User: The target is a PucR C-terminal helix-turn-helix domain-containing protein.

Target sequence: MKNPEVLRELEGEFLGPLREYDAKNGTDLISTLRCYLENDASVQLLSSLTGVHRNTINYKIKQIRRILGRELTEEHKLKLLLAFYMQDLLK

Starting nanobody: EVQLVESGGGVVQPGGSLRLSCVASRITLKGLTVAWYRQTPGNQRDWLATIWPYDRTDYADSVKGRFTVSRDNAKNTVYLQMNSLRPEDTALYYCRDVEYNYWGQGTLVTVSS

In silico complex, binder last:
């Protein structure tokens, strides 16, 4: 396993702000982001699988983008997914 | 099924202490973000404290210096040590796994004058 410094940078840049927001506000944006990315970044597929209305999912994705202050480029989506899977492995 | 179970609530006099426990089953808390909240009737749930991956901690101003969150990975448990309790700390307390959004059922703390 490579040095976890890369994981800490991803957490600080992307996951840290979402975790803090979710903890303090009682929201579920980080779990929503994970499911979204795991389902092809598709609002429709996620809505179909979870039973959550598309409008609700769209609102949460908008909140995620606002909190991160960035577009979710294909490169950023891949880095986030890697961070989630590495987090699972390091448990 | 994943479960988080709070315990350790009870009745205590002002100035007293309690330690709450949050025990998890079918999910490993090591490396997860776990937070504590409290709620009084008719009010929103208030965030109190968070224990982050690698055991960094953060606290709401209302409890800073009085409450301490900690983790025991061998017991798959997160604790909330509450000292110098005040009547306004009376509430239902619950823990939450922020990463996967699992909540406990709550444990009641009553601080009676």

Model: All the structures and outcomes here are computed predictions, and none has been checked by experiment.

User: Numbering each chain sequentially, what does proline in place of the binder's Asp58 do?

Model: The mutant ranks worse than the start. Asp58, in CDR2, forms a salt bridge with the target's Lys24, though it also lies near the like-charged Glu20. Proline cannot form that bridge and constrains the backbone, and either effect may explain why the binder is no longer placed reliably.

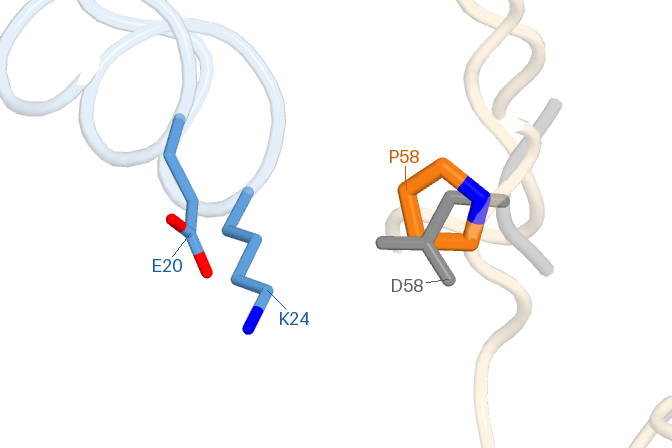
Proline in place of Asp58, near the target's Glu20 and Lys24, with the old side chain gray, the new one orange and target residues blue. In every panel, a dashed line is a polar contact in that particular model; the text goes by what most predictions agree on, which may be fewer bonds.

User: What about isoleucine in place of Pro53?

Model: It ranks about the same, so the starting design stays. Neither side chain keeps a consistent contact with the target from this CDR2 position.

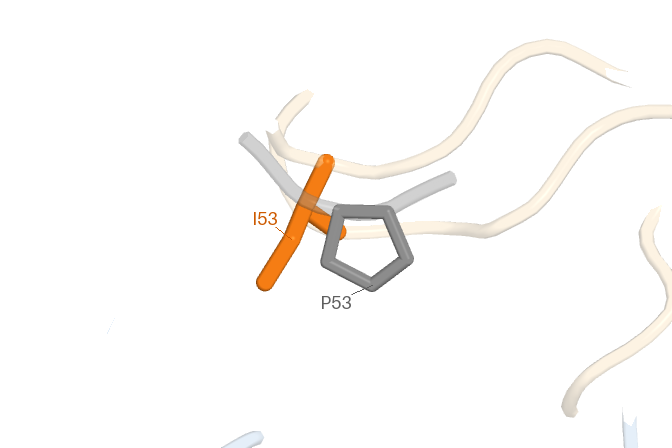
Isoleucine in place of the binder's Pro53.

User: And histidine in place of Tyr100, in CDR3?

Model: That ranks worse. Tyrosine hydrogen-bonds to the target's Arg34 and Asp88 and rests against Arg34. Histidine leaves the complex uncertain, so what its smaller ring would touch is unknown.

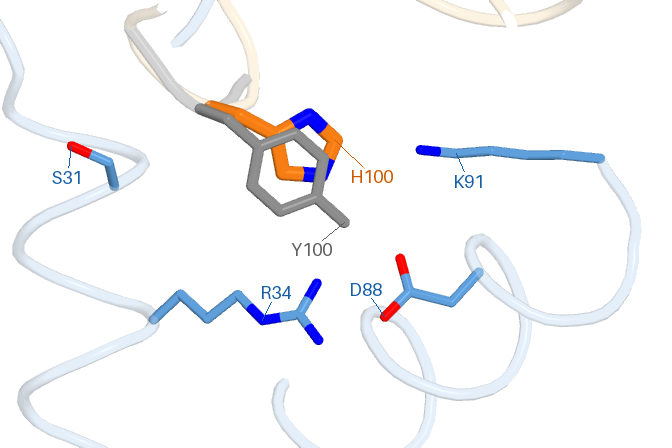
Histidine in place of Tyr100, with the target's Arg34 and Asp88.

User: How does alanine in place of Asp58 fare?

Model: It ranks worse than the start, with no dependable binding geometry. Alanine removes the charge that pairs with the target's Lys24 without constraining the backbone as proline does, which points to the salt bridge as the important loss.

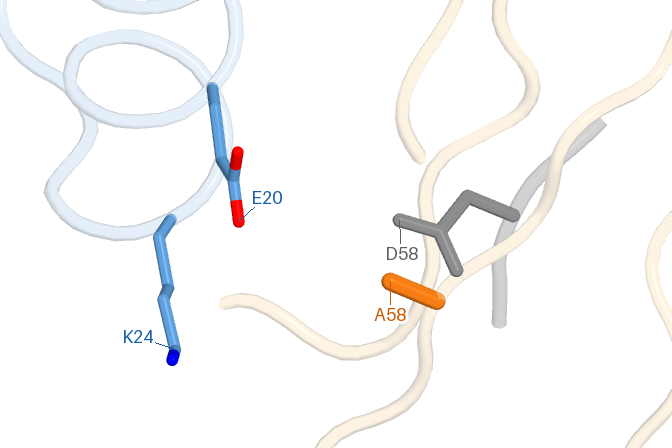
Alanine in place of Asp58, with the target's Glu20 and Lys24.

User: Serine in place of Tyr100?

Model: This mutant also ranks worse, and its position on the target is unresolved. Serine keeps a hydroxyl, but is probably too short to reproduce tyrosine's bonds to the target's Arg34 and Asp88.

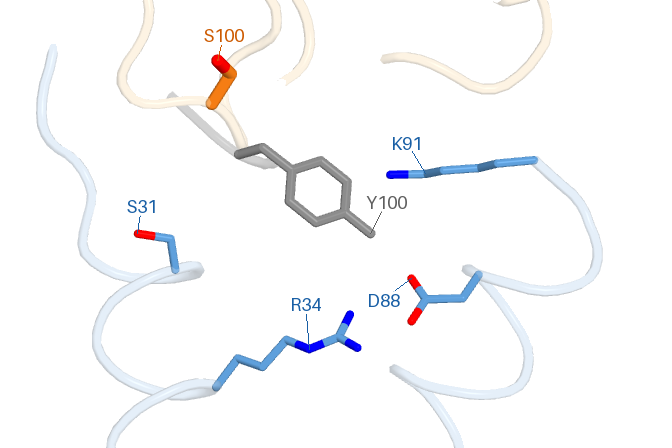
Serine in place of Tyr100, with the target's Arg34 and Asp88.

User: What happens with phenylalanine in place of Trp52, in CDR2?

Model: It ranks better and becomes the best design so far. Both rings lie against the target's Arg19 and Glu20. With phenylalanine, the binder's Thr33 and Pro53 also meet Arg19, and its Thr50 meets the target's Ala23. The smaller ring may let these neighbours settle closer to the target helix.

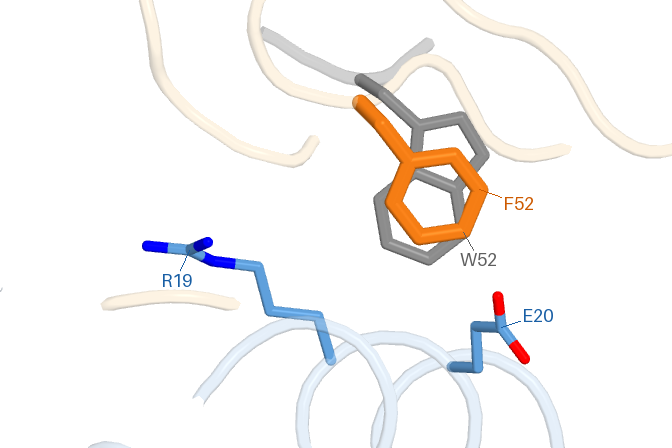
Phenylalanine in place of Trp52, with the target's Arg19 and Glu20.

User: On that design, what about arginine in place of Val98?

Model: The result ranks far worse. Valine, in CDR3, fits against the target's Asp22 and Ala23, whereas arginine yields no trustworthy complex. A long side chain probably lacks room here, even with an opposite charge nearby.

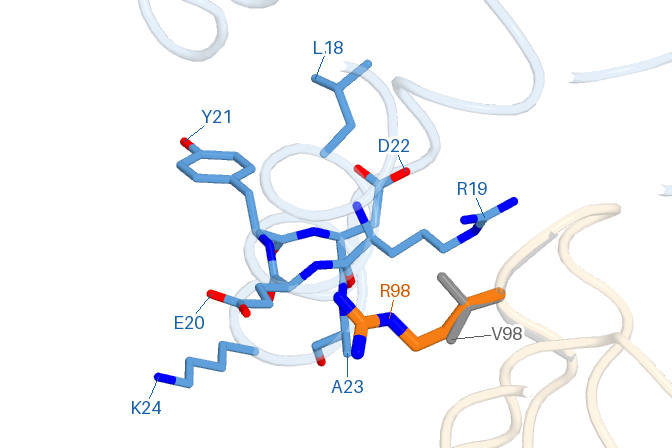
Arginine in place of Val98, laid onto the earlier design's pose, with target residues including Asp22 and Ala23.

User: And glutamate in place of Phe52, together with valine in place of Tyr100?

Model: The pair ranks far worse, and the binder cannot be placed with confidence. Glutamate puts a negative charge where a ring lay against the target's Arg19 and Glu20, while valine's side chain cannot hydrogen-bond to Arg34 or Asp88. The effects of the two swaps cannot be separated.

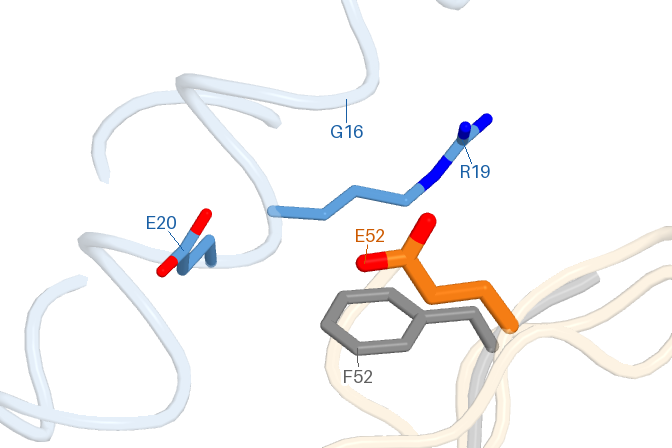
Glutamate in place of Phe52, with the target's Arg19 and Glu20.

User: How about tyrosine in place of Arg96, with asparagine in place of Val98?

Model: This too ranks far worse, with no clear docking arrangement. Arg96, in CDR3, hydrogen-bonds to the backbone of the target's Asp22 and Thr27 and lies over Gly26. Tyrosine may fail to supply those bonds, and polar asparagine may suit valine's spot by Asp22 and Ala23 poorly. Either or both could be responsible.

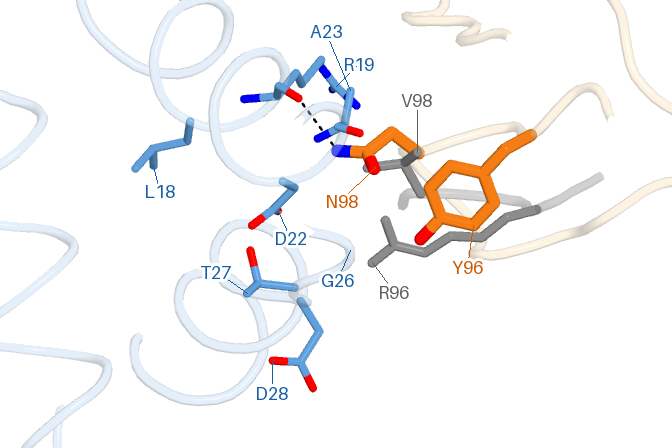
Tyrosine in place of Arg96 and asparagine in place of Val98, with the target's Asp22, Ala23, Gly26 and Thr27.

User: Serine in place of Gly31, plus valine in place of Thr50?

Model: The ranking is essentially unchanged, and neither swap is kept. In CDR1, Gly31 only grazes the target's Gln87, and serine finds no lasting partner. In CDR2, valine sits against the target's Ala23 just as the similarly shaped threonine does. The binder's Pro53 loses its contact with Arg19.

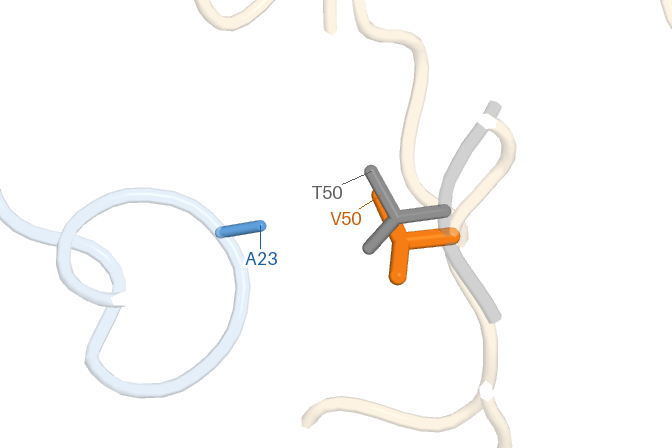
Valine in place of Thr50, with the target's Ala23.

User: What does phenylalanine in place of Val98 do?

Model: It ranks far worse. Valine's fit against the target's Asp22 and Ala23 gives way to an uncertain complex. Since a nonpolar ring and a charged arginine both fare badly, bulk is the likely problem.

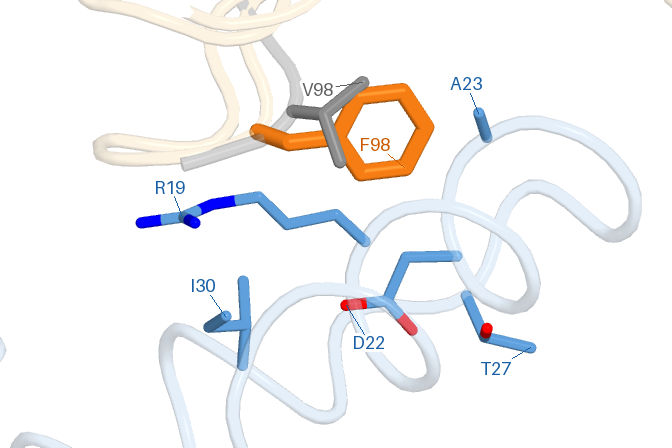
Phenylalanine in place of Val98, laid onto the earlier design's pose, with target residues including Asp22 and Ala23.

User: And asparagine in place of Tyr100?

Model: It ranks about level with the best design so far, which keeps its tyrosine. Asparagine gives up the hydrogen bonds to the target's Arg34 and Asp88 and makes no stable replacement, so those bonds seem dispensable here. The contacts don't explain why histidine and serine do worse, though those mutants carry Trp52 and this one has Phe52.

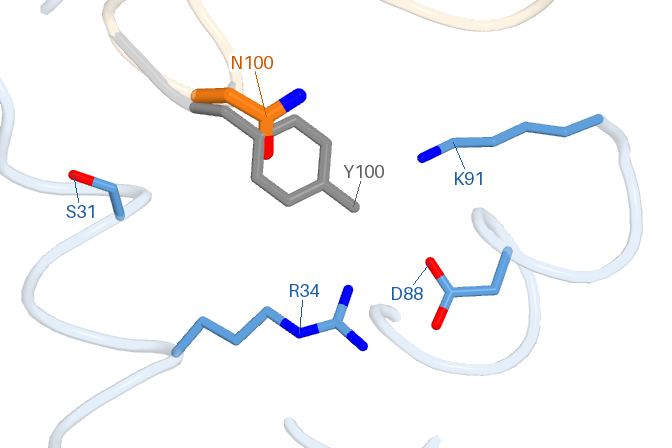
Asparagine in place of Tyr100, with the target's Arg34 and Asp88.

User: Serine in place of Lys30, in CDR1?

Model: The ranking hardly moves, so Lys30 stays. Lysine leans on the target's Lys91, while serine hydrogen-bonds to the backbone of neighbouring Leu90, apparently an even trade.

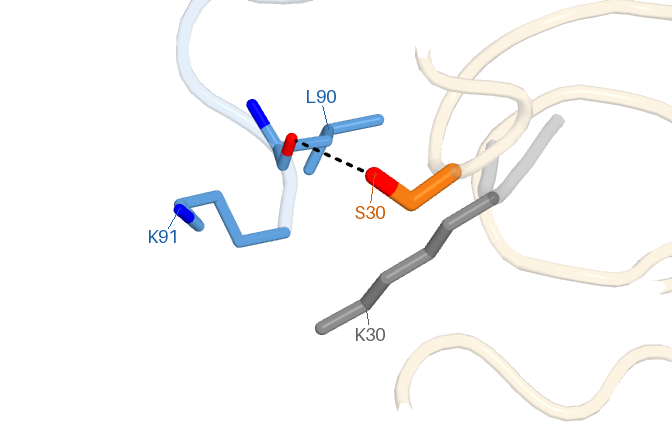
Serine in place of Lys30, with the target's Leu90 and Lys91.

User: How does tyrosine in place of Asp58 fare?

Model: That mutant ranks far worse and has no reliable placement. Like proline and alanine, tyrosine cannot form the salt bridge to the target's Lys24, and its size may add to the cost.

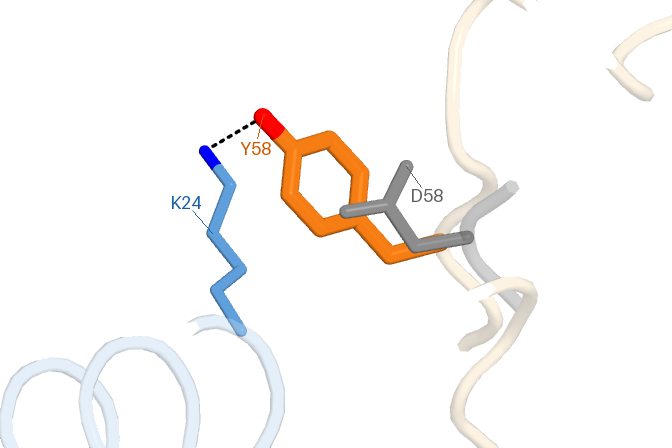
Tyrosine in place of Asp58, with the target's Lys24.

User: What about asparagine in place of Leu32, in CDR1?

Model: This ranks better, so Asn32 joins Phe52 in the best design so far. Leucine simply rests against the target's Lys91, whereas asparagine hydrogen-bonds to it. A polar amide plausibly suits this charged end of the target chain better than a hydrocarbon does.

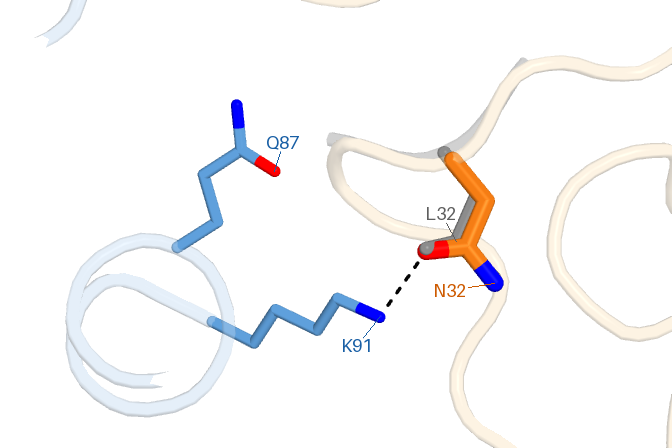
Asparagine in place of Leu32, with the target's Gln87 and Lys91.

User: And tryptophan in place of Arg56, in CDR2?

Model: The swap ranks worse and is dropped. Arginine forms a salt bridge with the target's Glu20, while tryptophan holds no persistent contact. The binder's Lys30 also loses touch with the target's Lys91, and both losses may contribute.

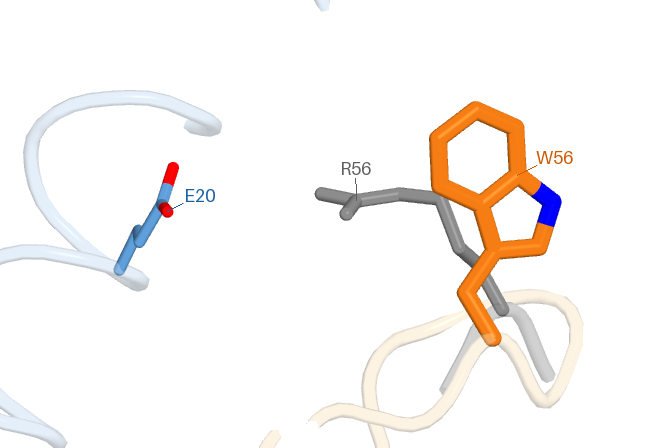
Tryptophan in place of Arg56, with the target's Glu20.

User: What happens with tyrosine in place of Phe52 and asparagine in place of Pro53?

Model: Together they rank better, and both are kept. Tyrosine stays against the target's Glu20 but loses phenylalanine's contact with Arg19. Pro53 touches the target's Glu11 and Arg19 in the preceding design, and asparagine instead hydrogen-bonds to Glu11. Elsewhere on the binder, Thr33 loses a hydrogen bond to Arg19, Arg56 loses its bridge to Glu20, and Asp58 comes near Glu20's like charge again. The new bond may help offset these costs, but neither swap can be credited alone.

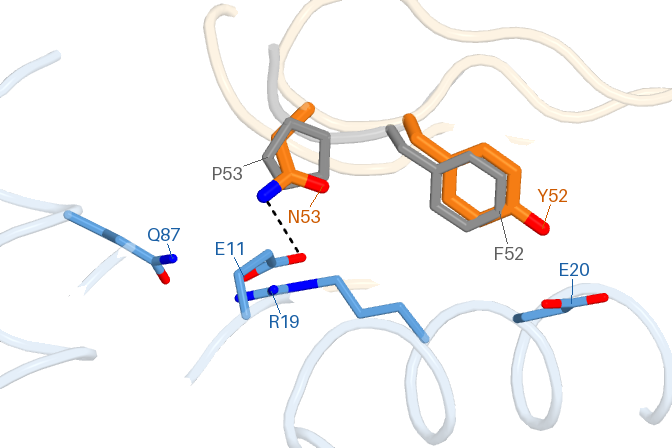
Tyrosine in place of Phe52 and asparagine in place of Pro53, with the target's Glu11, Arg19 and Glu20.

User: Which design is best overall?

Model: The one carrying Asn32, Tyr52 and Asn53. It ranks far better than the start, and its interface is predicted with confidence.

Final sequence: EVQLVESGGGVVQPGGSLRLSCVASRITLKGNTVAWYRQTPGNQRDWLATIYNYDRTDYADSVKGRFTVSRDNAKNTVYLQMNSLRPEDTALYYCRDVEYNYWGQGTLVTVSS

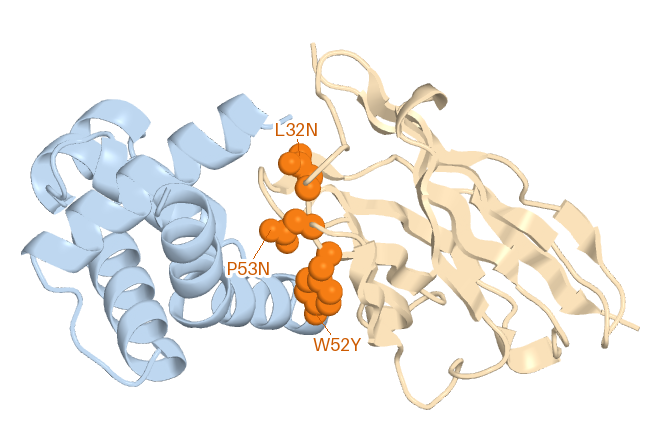
The whole final complex, with the target pale blue, the binder pale orange and the side chains that differ from the start as orange spheres.

User: So what does this target want from a binder?

Model: The predictions favor a close fit around the target helix from Arg19 to Lys24. The binder's framework Tyr37 and Trp47, along with Thr50 and Val98, gather around the target's Ala23, and Tyr37 hydrogen-bonds to its backbone. Arg96 bonds to the target's backbone too, and Asp58 and Glu99 pair with its Lys24 and Arg19, respectively. The roles of Tyr37, Trp47, Arg96 and Glu99 rest on modelled contacts, since no swap isolates them.

On the binder, the favored choices are a compact valine at 98, a negative charge at 58, a single aromatic ring at 52 and arginine over tryptophan at 56. At the edges, asparagine at 32 bonds to the target's Lys91, and asparagine at 53, alongside Tyr52, bonds to its Glu11. Tyr100 reaches the target's Arg34 and Asp88, although asparagine is tolerated in its place.

The predictions argue against bulk at 98, removing the acid at 58, and histidine or serine at 100. They also disfavor the binder pairings of Glu52 with Val100 and Tyr96 with Asn98.